Side-chain swaps in a minibinder for an Emticicia nucleotidyltransferase family protein

The starting design is a helical minibinder of 70 residues, modelled with its third helix lying against the target, a nucleotidyltransferase family protein from Emticicia.

Target sequence: MPTKEKIENAIAFLWDDLCKLQDPFYIIGSSALVLAGIPLEATDDIDLLTSHRDADFLKEHWQLHKVEAYTPKDSDKFRSNFGRFRWNIVLVEVMGDLEVFHKGEWQKLQIEEYFEVEINQSSARVPVLKEQERIFRLFGRAKDLAKADLITKHIIQP

Starting design: SVADRLIRTFERHLDDPERGSRAVARAARRAGFSRRTQVRLFLAALFAMPDYRDRIRRIVREAEAAGDPQ

Computed backbone of the complex, before any changes:
């Protein structure tokens, strides 16, 4: 199964639950890149940017899928109402009210511009490529900067 | 029951869930379910292990209650 199709199928599978969220949510990270048309090597992860209360809802609703022994990495750089969940072939990370430490202070991540990807009878909000580039550079880890550079190259050389 | 047939179809392919999920979708199509229900059954088989039986039964129940298949 192609990586993009796997991501789309995973979102469609999760939609029975995601449609119950009360606040806007977004697909970010490597899956958002793929949905925006930049091919990547296989990724099994769906990264969800949610509100705090929706993250609490998913943490309760998905209890049986919770990855219990997981401690979030880079807590000096990132903080959120966090949950990590596993189904058969997909891992989902939920980040409620994600904040990033930048220029000496914690800044709440906000998505300023997005598009919608229609997936069967569901719809996923994905940041536009320029916004994804900004987010990856804000995250600033080597792997994030590599993805930001892919976006820069894609925009400059269509 | 239709649900039991779909579950048995998937269980013949437990070592290859992608193939099994496609087999479930084909069996659902042959049973006359709508495309929406075929997709829901495919996704349940693919992602919901080990709890695919309960999810398949629920999807079939909901479809039949809504008049699917006709």
């Amino acid at each position: 199964m192609p990586t993009k199709e796997k991501i789309e199928n995973a979102i469609a599978f999760l939609w029975d639950d995601l449609c119950k969220l009360q606040d806007p949510f977004y697909i970010i990270g490597s899956s958002a890149l793929v949905l925006a048309g930049i091919p990547l090597e296989a990724t099994d992860d769906i990264d969800l940017l949610t509100s705090h209360r929706d993250a609490d809802f998913l943490k309760e609703h998905w209890q049986l899928h919770k990855v219990e022994a997981y401690t979030p990495k880079d807590s000096d750089k990132f903080r959120s109402n966090f949950g990590r969940f596993r189904w058969n072939i997909v891992l989902v990370e939920v980040m409620g009210d994600l904040e990033v430490f930048h220029k000496g202070e914690w800044q709440k991540l906000q998505i300023e511009e997005y598009f919608e990807v229609e997936i069967n009878q569901s719809s996923a909000r994905v940041p536009v490529l320029k916004e994804q580039e900004r987010i990856f550079r804000l995250f600033g880890r080597a792997k994030d900067l590599a993805k930001a550079d892919l976006i820069t190259k894609h925009i400059i050389q269509p | 029951s239709v649900a039991d047939r779909l579950i048995r179809t998937f269980e013949r392919h437990l070592d290859d869930p992608e193939r099994g999920s496609r087999a479930v979708a084909r069996a659902a199509r042959r049973a006359g379910f709508s495309r929406r229900t075929q997709v829901r059954l495919f996704l349940a088989a693919l992602f919901a292990m080990p709890d695919y039986r309960d999810r398949i039964r629920r999807i079939v129940r909901e479809a039949e209650a809504a008049g699917d298949p006709q």

Along that helix, binder R36 hydrogen-bonds to target Q121, and binder R40 forms a salt bridge with target D16. Binder L43 rests on the target's helical residues N9, A12 and F13, while binder F47 sits among target N9, A10, F13, I89 and V90. Binder L46 touches target I89, and the backbones of L46 and F47 both hydrogen-bond to N88 in a target loop. Further along the binder, loop residue M49 meets target N88, and both A48 in the loop and R55 in helix 4 lean on target F13.

Every structure and outcome here is a computer prediction, not a laboratory measurement. All swaps are in the binder.

1. Is this binder improved by F42Q and A48I? It appears not; predicted binding worsens. F42 only grazes target N9 and A48 lies against target F13, but the variant has no reliable placement from which to read new contacts. A branched isoleucine may crowd the space beside F13, though the two swaps cannot be judged separately.

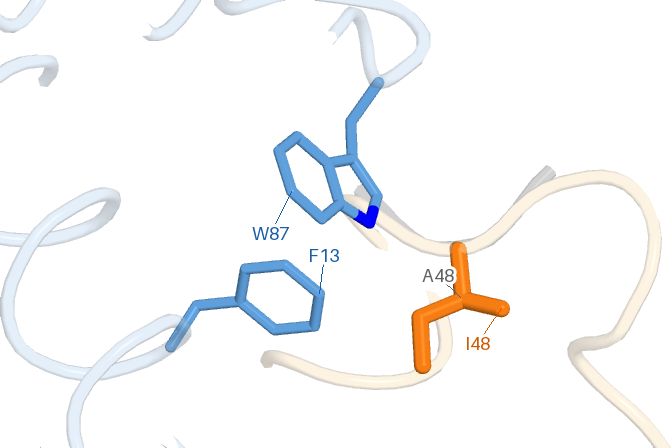
A48I beside target F13 and W87, with the old side chain gray, the new one orange and target residues blue. Here and below, any dashes link polar atoms that lie close in one sampled model; a bond that most other predictions lack is treated as absent in the text.

2. Does predicted binding rise after P17T? No, it falls sharply. P17, in helix 2, makes only glancing contact with target N88, and the variant cannot be placed with confidence. So small a contact does not explain so large a loss.

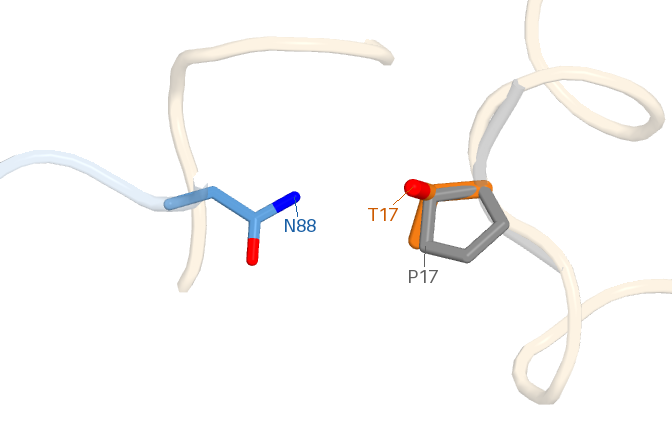
P17T near target N88, with the variant laid onto the earlier design's pose.

3. With A48G and M49D, is the binder expected to hold the target any differently? Not really; it is about the same as before. G48 retains only a trace of alanine's contact with target F13. Where M49 rests on target N88, D49 merely brushes target H65, W87 and N88. Neither original loop side chain seems essential in this setting.

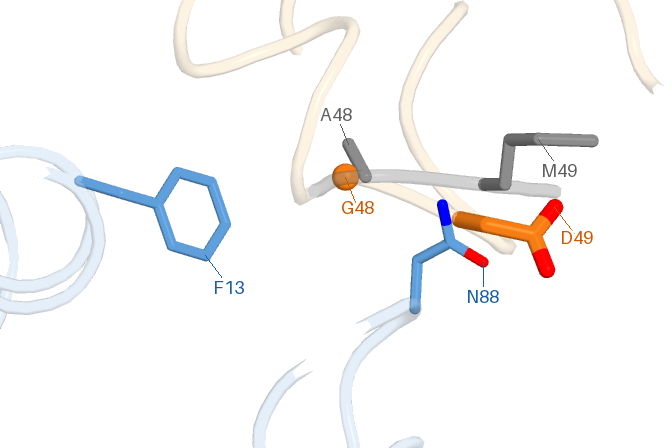
M49D and A48G with target F13 and N88.

4. Is the pair R36P and L46V harmful or helpful to predicted binding? Neither, apparently. P36 still touches target Q121 but gives up the hydrogen bond. The shorter V46 loses target I89 yet keeps the bond to target N88, which comes from its backbone. Elsewhere, binder R58 gains a salt bridge to target D17 while approaching the like charge of target K20. These changes may be minor, or they may offset one another.

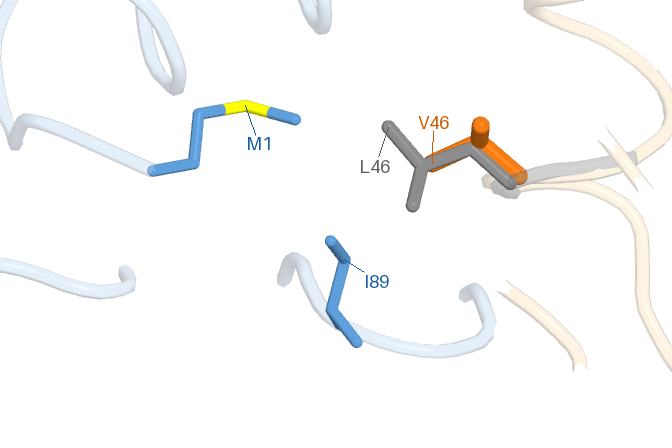
L46V with target M1 and I89.

5. Is the variant with R36H and F42N predicted to bind worse than the best design so far? No, it is roughly equivalent. Histidine preserves both the packing and the hydrogen bond with target Q121, and N42 gives up only a faint contact with target N9. Binder R58 again nears target K20. Position 36 does not seem to require arginine.

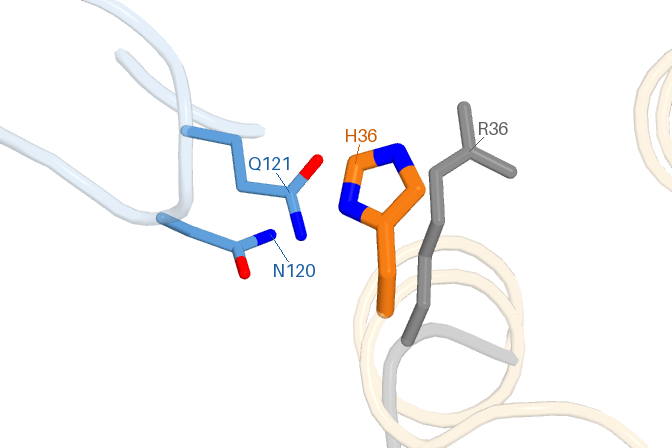
R36H with target N120 and Q121.

6. Is this binder improved by R36W and R40D? It appears not; predicted binding worsens greatly, and no dependable pose emerges. R40D puts a negative charge where arginine pairs with the negative target D16, so attraction may turn into repulsion. The bulky tryptophan, replacing a hydrogen-bond partner of target Q121, could also contribute.

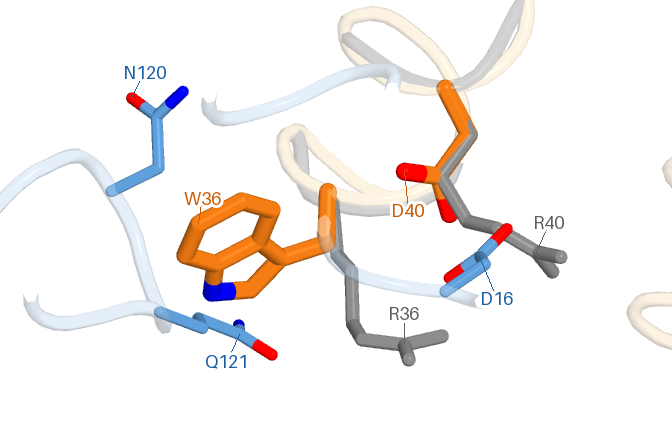
R36W and R40D near target D16, N120 and Q121, with the variant laid onto the earlier design's pose.

7. Does predicted binding rise after P50F? Yes, it rises a great deal. Neither proline nor phenylalanine holds a steady target contact here, so direct contacts do not explain the gain. Nearby, binder M49 picks up target W87 and binder A48 eases away from target F13. Removing proline's backbone constraint may let the loop settle differently. P50F is carried forward in the best design so far.

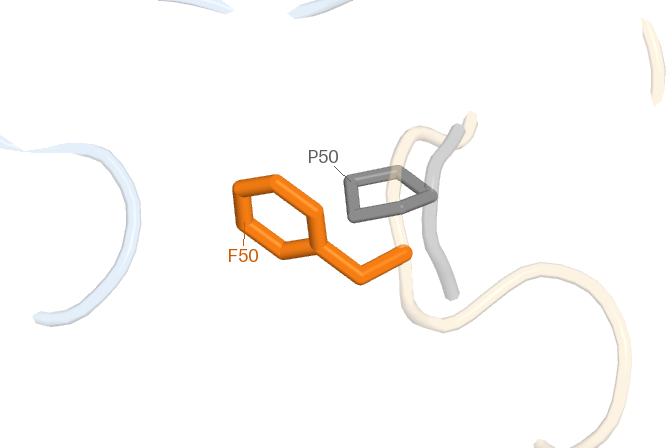
P50F, with no target residue close enough to be drawn.

8. With F47S and A48Q, is the binder expected to hold the target any differently? Yes, its hold is far weaker, and its placement becomes uncertain. A small, polar serine is unlikely to fill the space that F47 occupies among target N9, A10, F13, I89 and V90. That is a plausible cause, although glutamine also adds bulk where A48 just skims target F13 and N88.

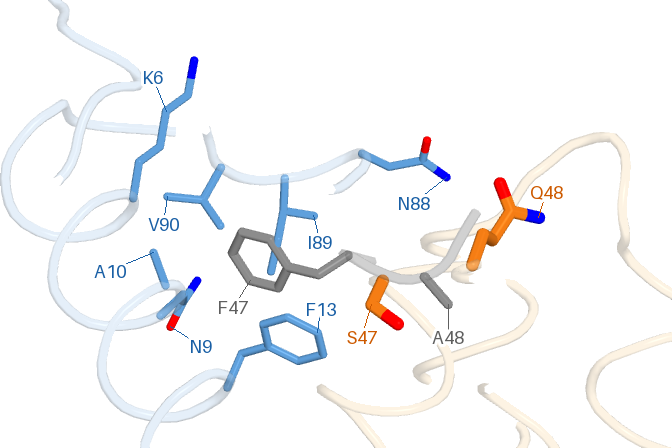
F47S and A48Q with target K6, N9, A10, F13, N88, I89 and V90.

9. Is F47V harmful or helpful to predicted binding? Harmful, apparently. Valine keeps the backbone bond to target N88 and touches target F13, W87 and I89, but no longer reaches N9, A10 or V90. Binder L46, A48 and M49 gain contacts with target N9, F13 and R86, respectively, without making up the loss. Being hydrophobic seems insufficient at position 47; reach probably matters too.

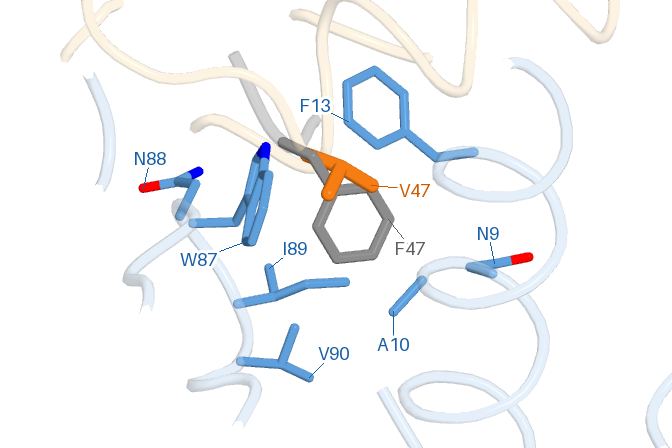
F47V with target N9, A10, F13, W87, N88, I89 and V90.

10. Is the F47Y variant predicted to bind worse than the best design so far? Yes, far worse. Tyrosine keeps all of phenylalanine's partners and adds a hydrogen bond to the backbone of target A10. Binder R55 also gains a salt bridge to target D17, while binder R58 nears target K20. These contacts do not readily explain the drop. Perhaps taking a hydroxyl out of water and fitting it into a snug, largely nonpolar site costs more than the new bond repays.

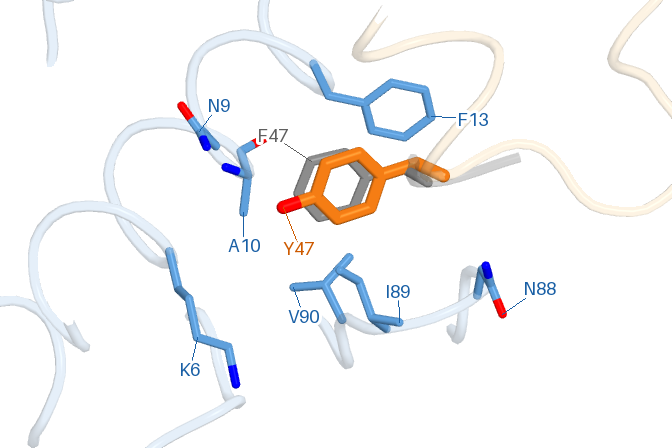
F47Y with target K6, N9, A10, F13, N88, I89 and V90.

11. Is this binder improved by V39F and A48G? It appears so; predicted binding strengthens. In helix 3, V39 scarcely reaches target N120, whereas F39 lies against both N120 and target A12. G48 keeps only a light touch on target N88, and binder M49 gains target R86. The larger ring plausibly fills unused space, though its effect is not isolated. Both swaps are carried forward.

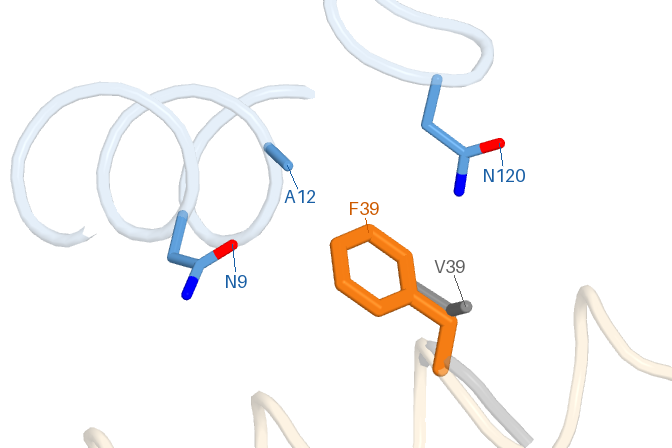
V39F with target N9, A12 and N120.

12. Does predicted binding rise after R36Y and L43G? No, it falls. Y36 stays against target Q121 without the hydrogen bond. L43 covers target N9, A12 and F13, but glycine hardly meets even F13, and a new contact between binder F39 and target N9 does not compensate. Since variant 4 tolerates losing the Q121 bond, L43G is the likelier cause: it removes packing and may loosen the helix.

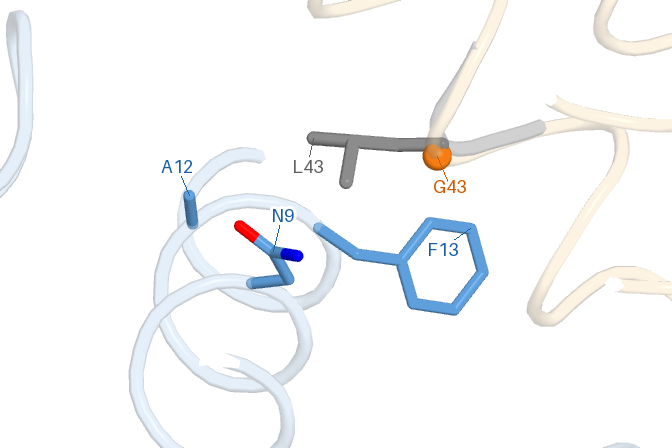
L43G with target N9, A12 and F13.

13. With F39L and F47M, is the binder expected to hold the target any differently? Yes, it holds much less well. L39 keeps target N120 but loses A12. M47 retains the backbone bond and gains target W87, but loses target N9 and V90, while binder L46 picks up N9. Flexible chains may fill these sites less fully than flat rings, although each swap's share is unknown.

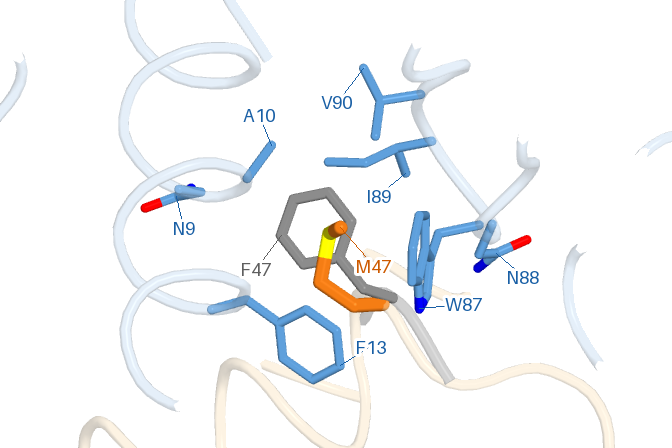
F47M with target N9, A10, F13, W87, N88, I89 and V90.

14. Is the pair R36A and F47Y harmful or helpful to predicted binding? Very harmful, apparently. A36 touches target Q121 without hydrogen bonding. This time Y47 rests only on target F13 and I89, and its backbone bond to target N88 is gone. Binder F39 loses target A12, and binder E18 and L46 lose target M1. New polar links from binder D51 and R55 to target H65 and D17 do not rescue it. Together with variant 10, this suggests that the site accommodates tyrosine poorly.

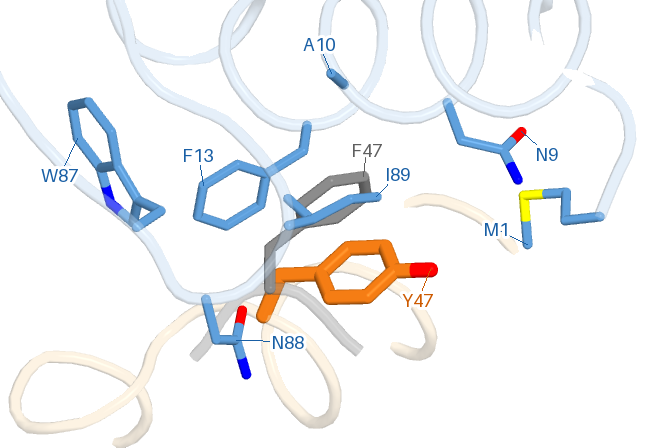
F47Y with target M1, N9, A10, F13, W87, N88 and I89.

15. Is the variant with L43V and F47L predicted to bind worse than the best design so far? Yes, much worse. V43 loses target A12, while L47 keeps the same partners as phenylalanine, so the contacts alone hardly account for the size of the loss. Two smaller side chains may touch much the same surface less closely, and valine is also less suited to a helix than leucine.

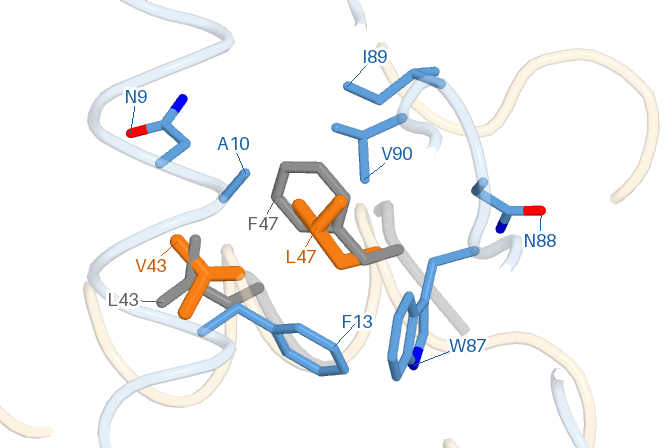
F47L and L43V with target N9, A10, F13, W87, N88, I89 and V90.

16. Is this binder improved by P17I and R55Y? It appears so; predicted binding is stronger. I17, like proline, only brushes target N88. Y55 keeps arginine's contact with target F13, adds packing against target W87 and hydrogen-bonds to target H65 and W87. Binder D51 also bonds to H65. A ring with a polar tip seems well matched to this aromatic patch, though I17 may contribute too. Both swaps are carried forward.

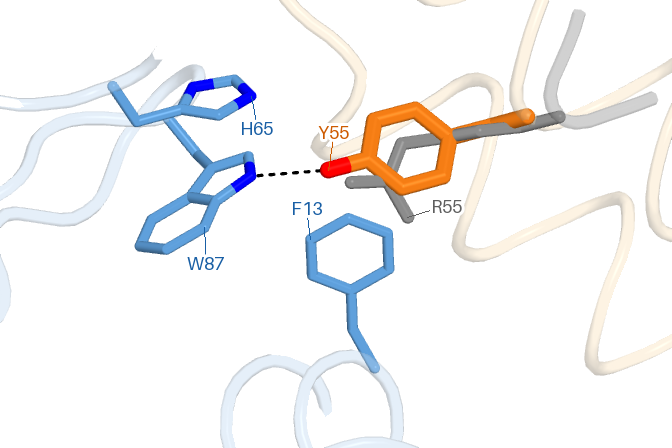
R55Y with target F13, H65 and W87.

17. Does predicted binding rise after L46R and F50Y? No, it falls. R46 keeps leucine's contacts with target M1 and I89 and makes a backbone bond to target N88. F50 by now lies against target L64 and H65; Y50 keeps L64 and hydrogen-bonds to its backbone, but loses H65. Either a charge beside nonpolar residues or the lost packing could outweigh the added bonds.

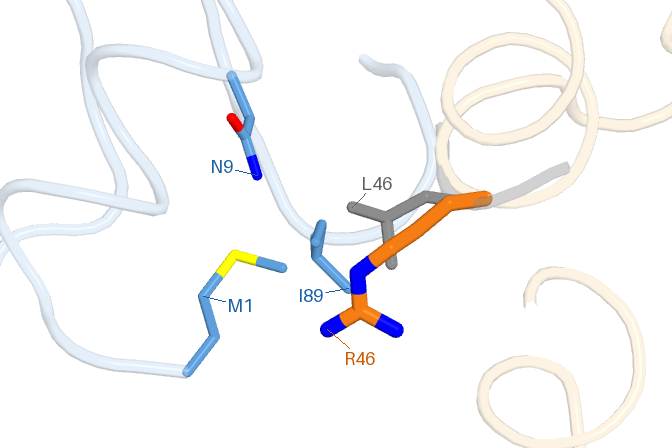
L46R with target M1, N9 and I89.

The best design overall is variant 16, which carries P17I, V39F, A48G, P50F and R55Y. It is predicted to bind far better than the starting design, and its interface is modelled with confidence.

Final design: SVADRLIRTFERHLDDIERGSRAVARAARRAGFSRRTQFRLFLAALFGMFDYRDYIRRIVREAEAAGDPQ

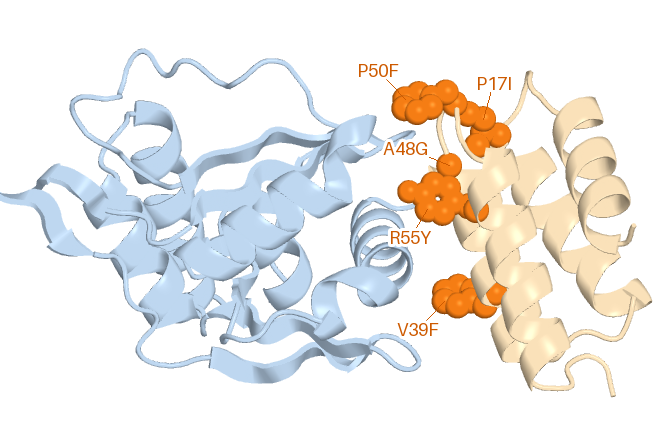
The final complex, with the target pale blue, the binder pale orange and the side chains that differ from the start as orange spheres.

What does this target want from a binder? The predictions favor a hydrophobic helix face built around phenylalanine at binder position 47, with its ring among target N9, A10, F13, I89 and V90 and its backbone bonded to target N88. Alongside it, they favor leucine at 43 over target N9, A12 and F13, phenylalanine at 39 against target A12 and N120, arginine at 40 opposite target D16, and a nonpolar residue at 46. The evidence for these neighbors comes from paired swaps.

Beyond the helix, the predictions favor phenylalanine over proline at binder position 50, which ends up beside target L64 and H65. They also favor tyrosine at 55, tested only with P17I, against target F13, H65 and W87. Binder positions 36 and 49 look more forgiving, and 48 accepts alanine or glycine.

The predictions argue most clearly against shrinking binder F47 or adding a hydroxyl to it, and against threonine at 17. Less certainly, they discourage a smaller residue at 43, a negative charge at 40, a positive charge at 46 and bulk at 48. An extra hydrogen bond is no guarantee of better predicted binding, and seems most useful when good packing comes with it.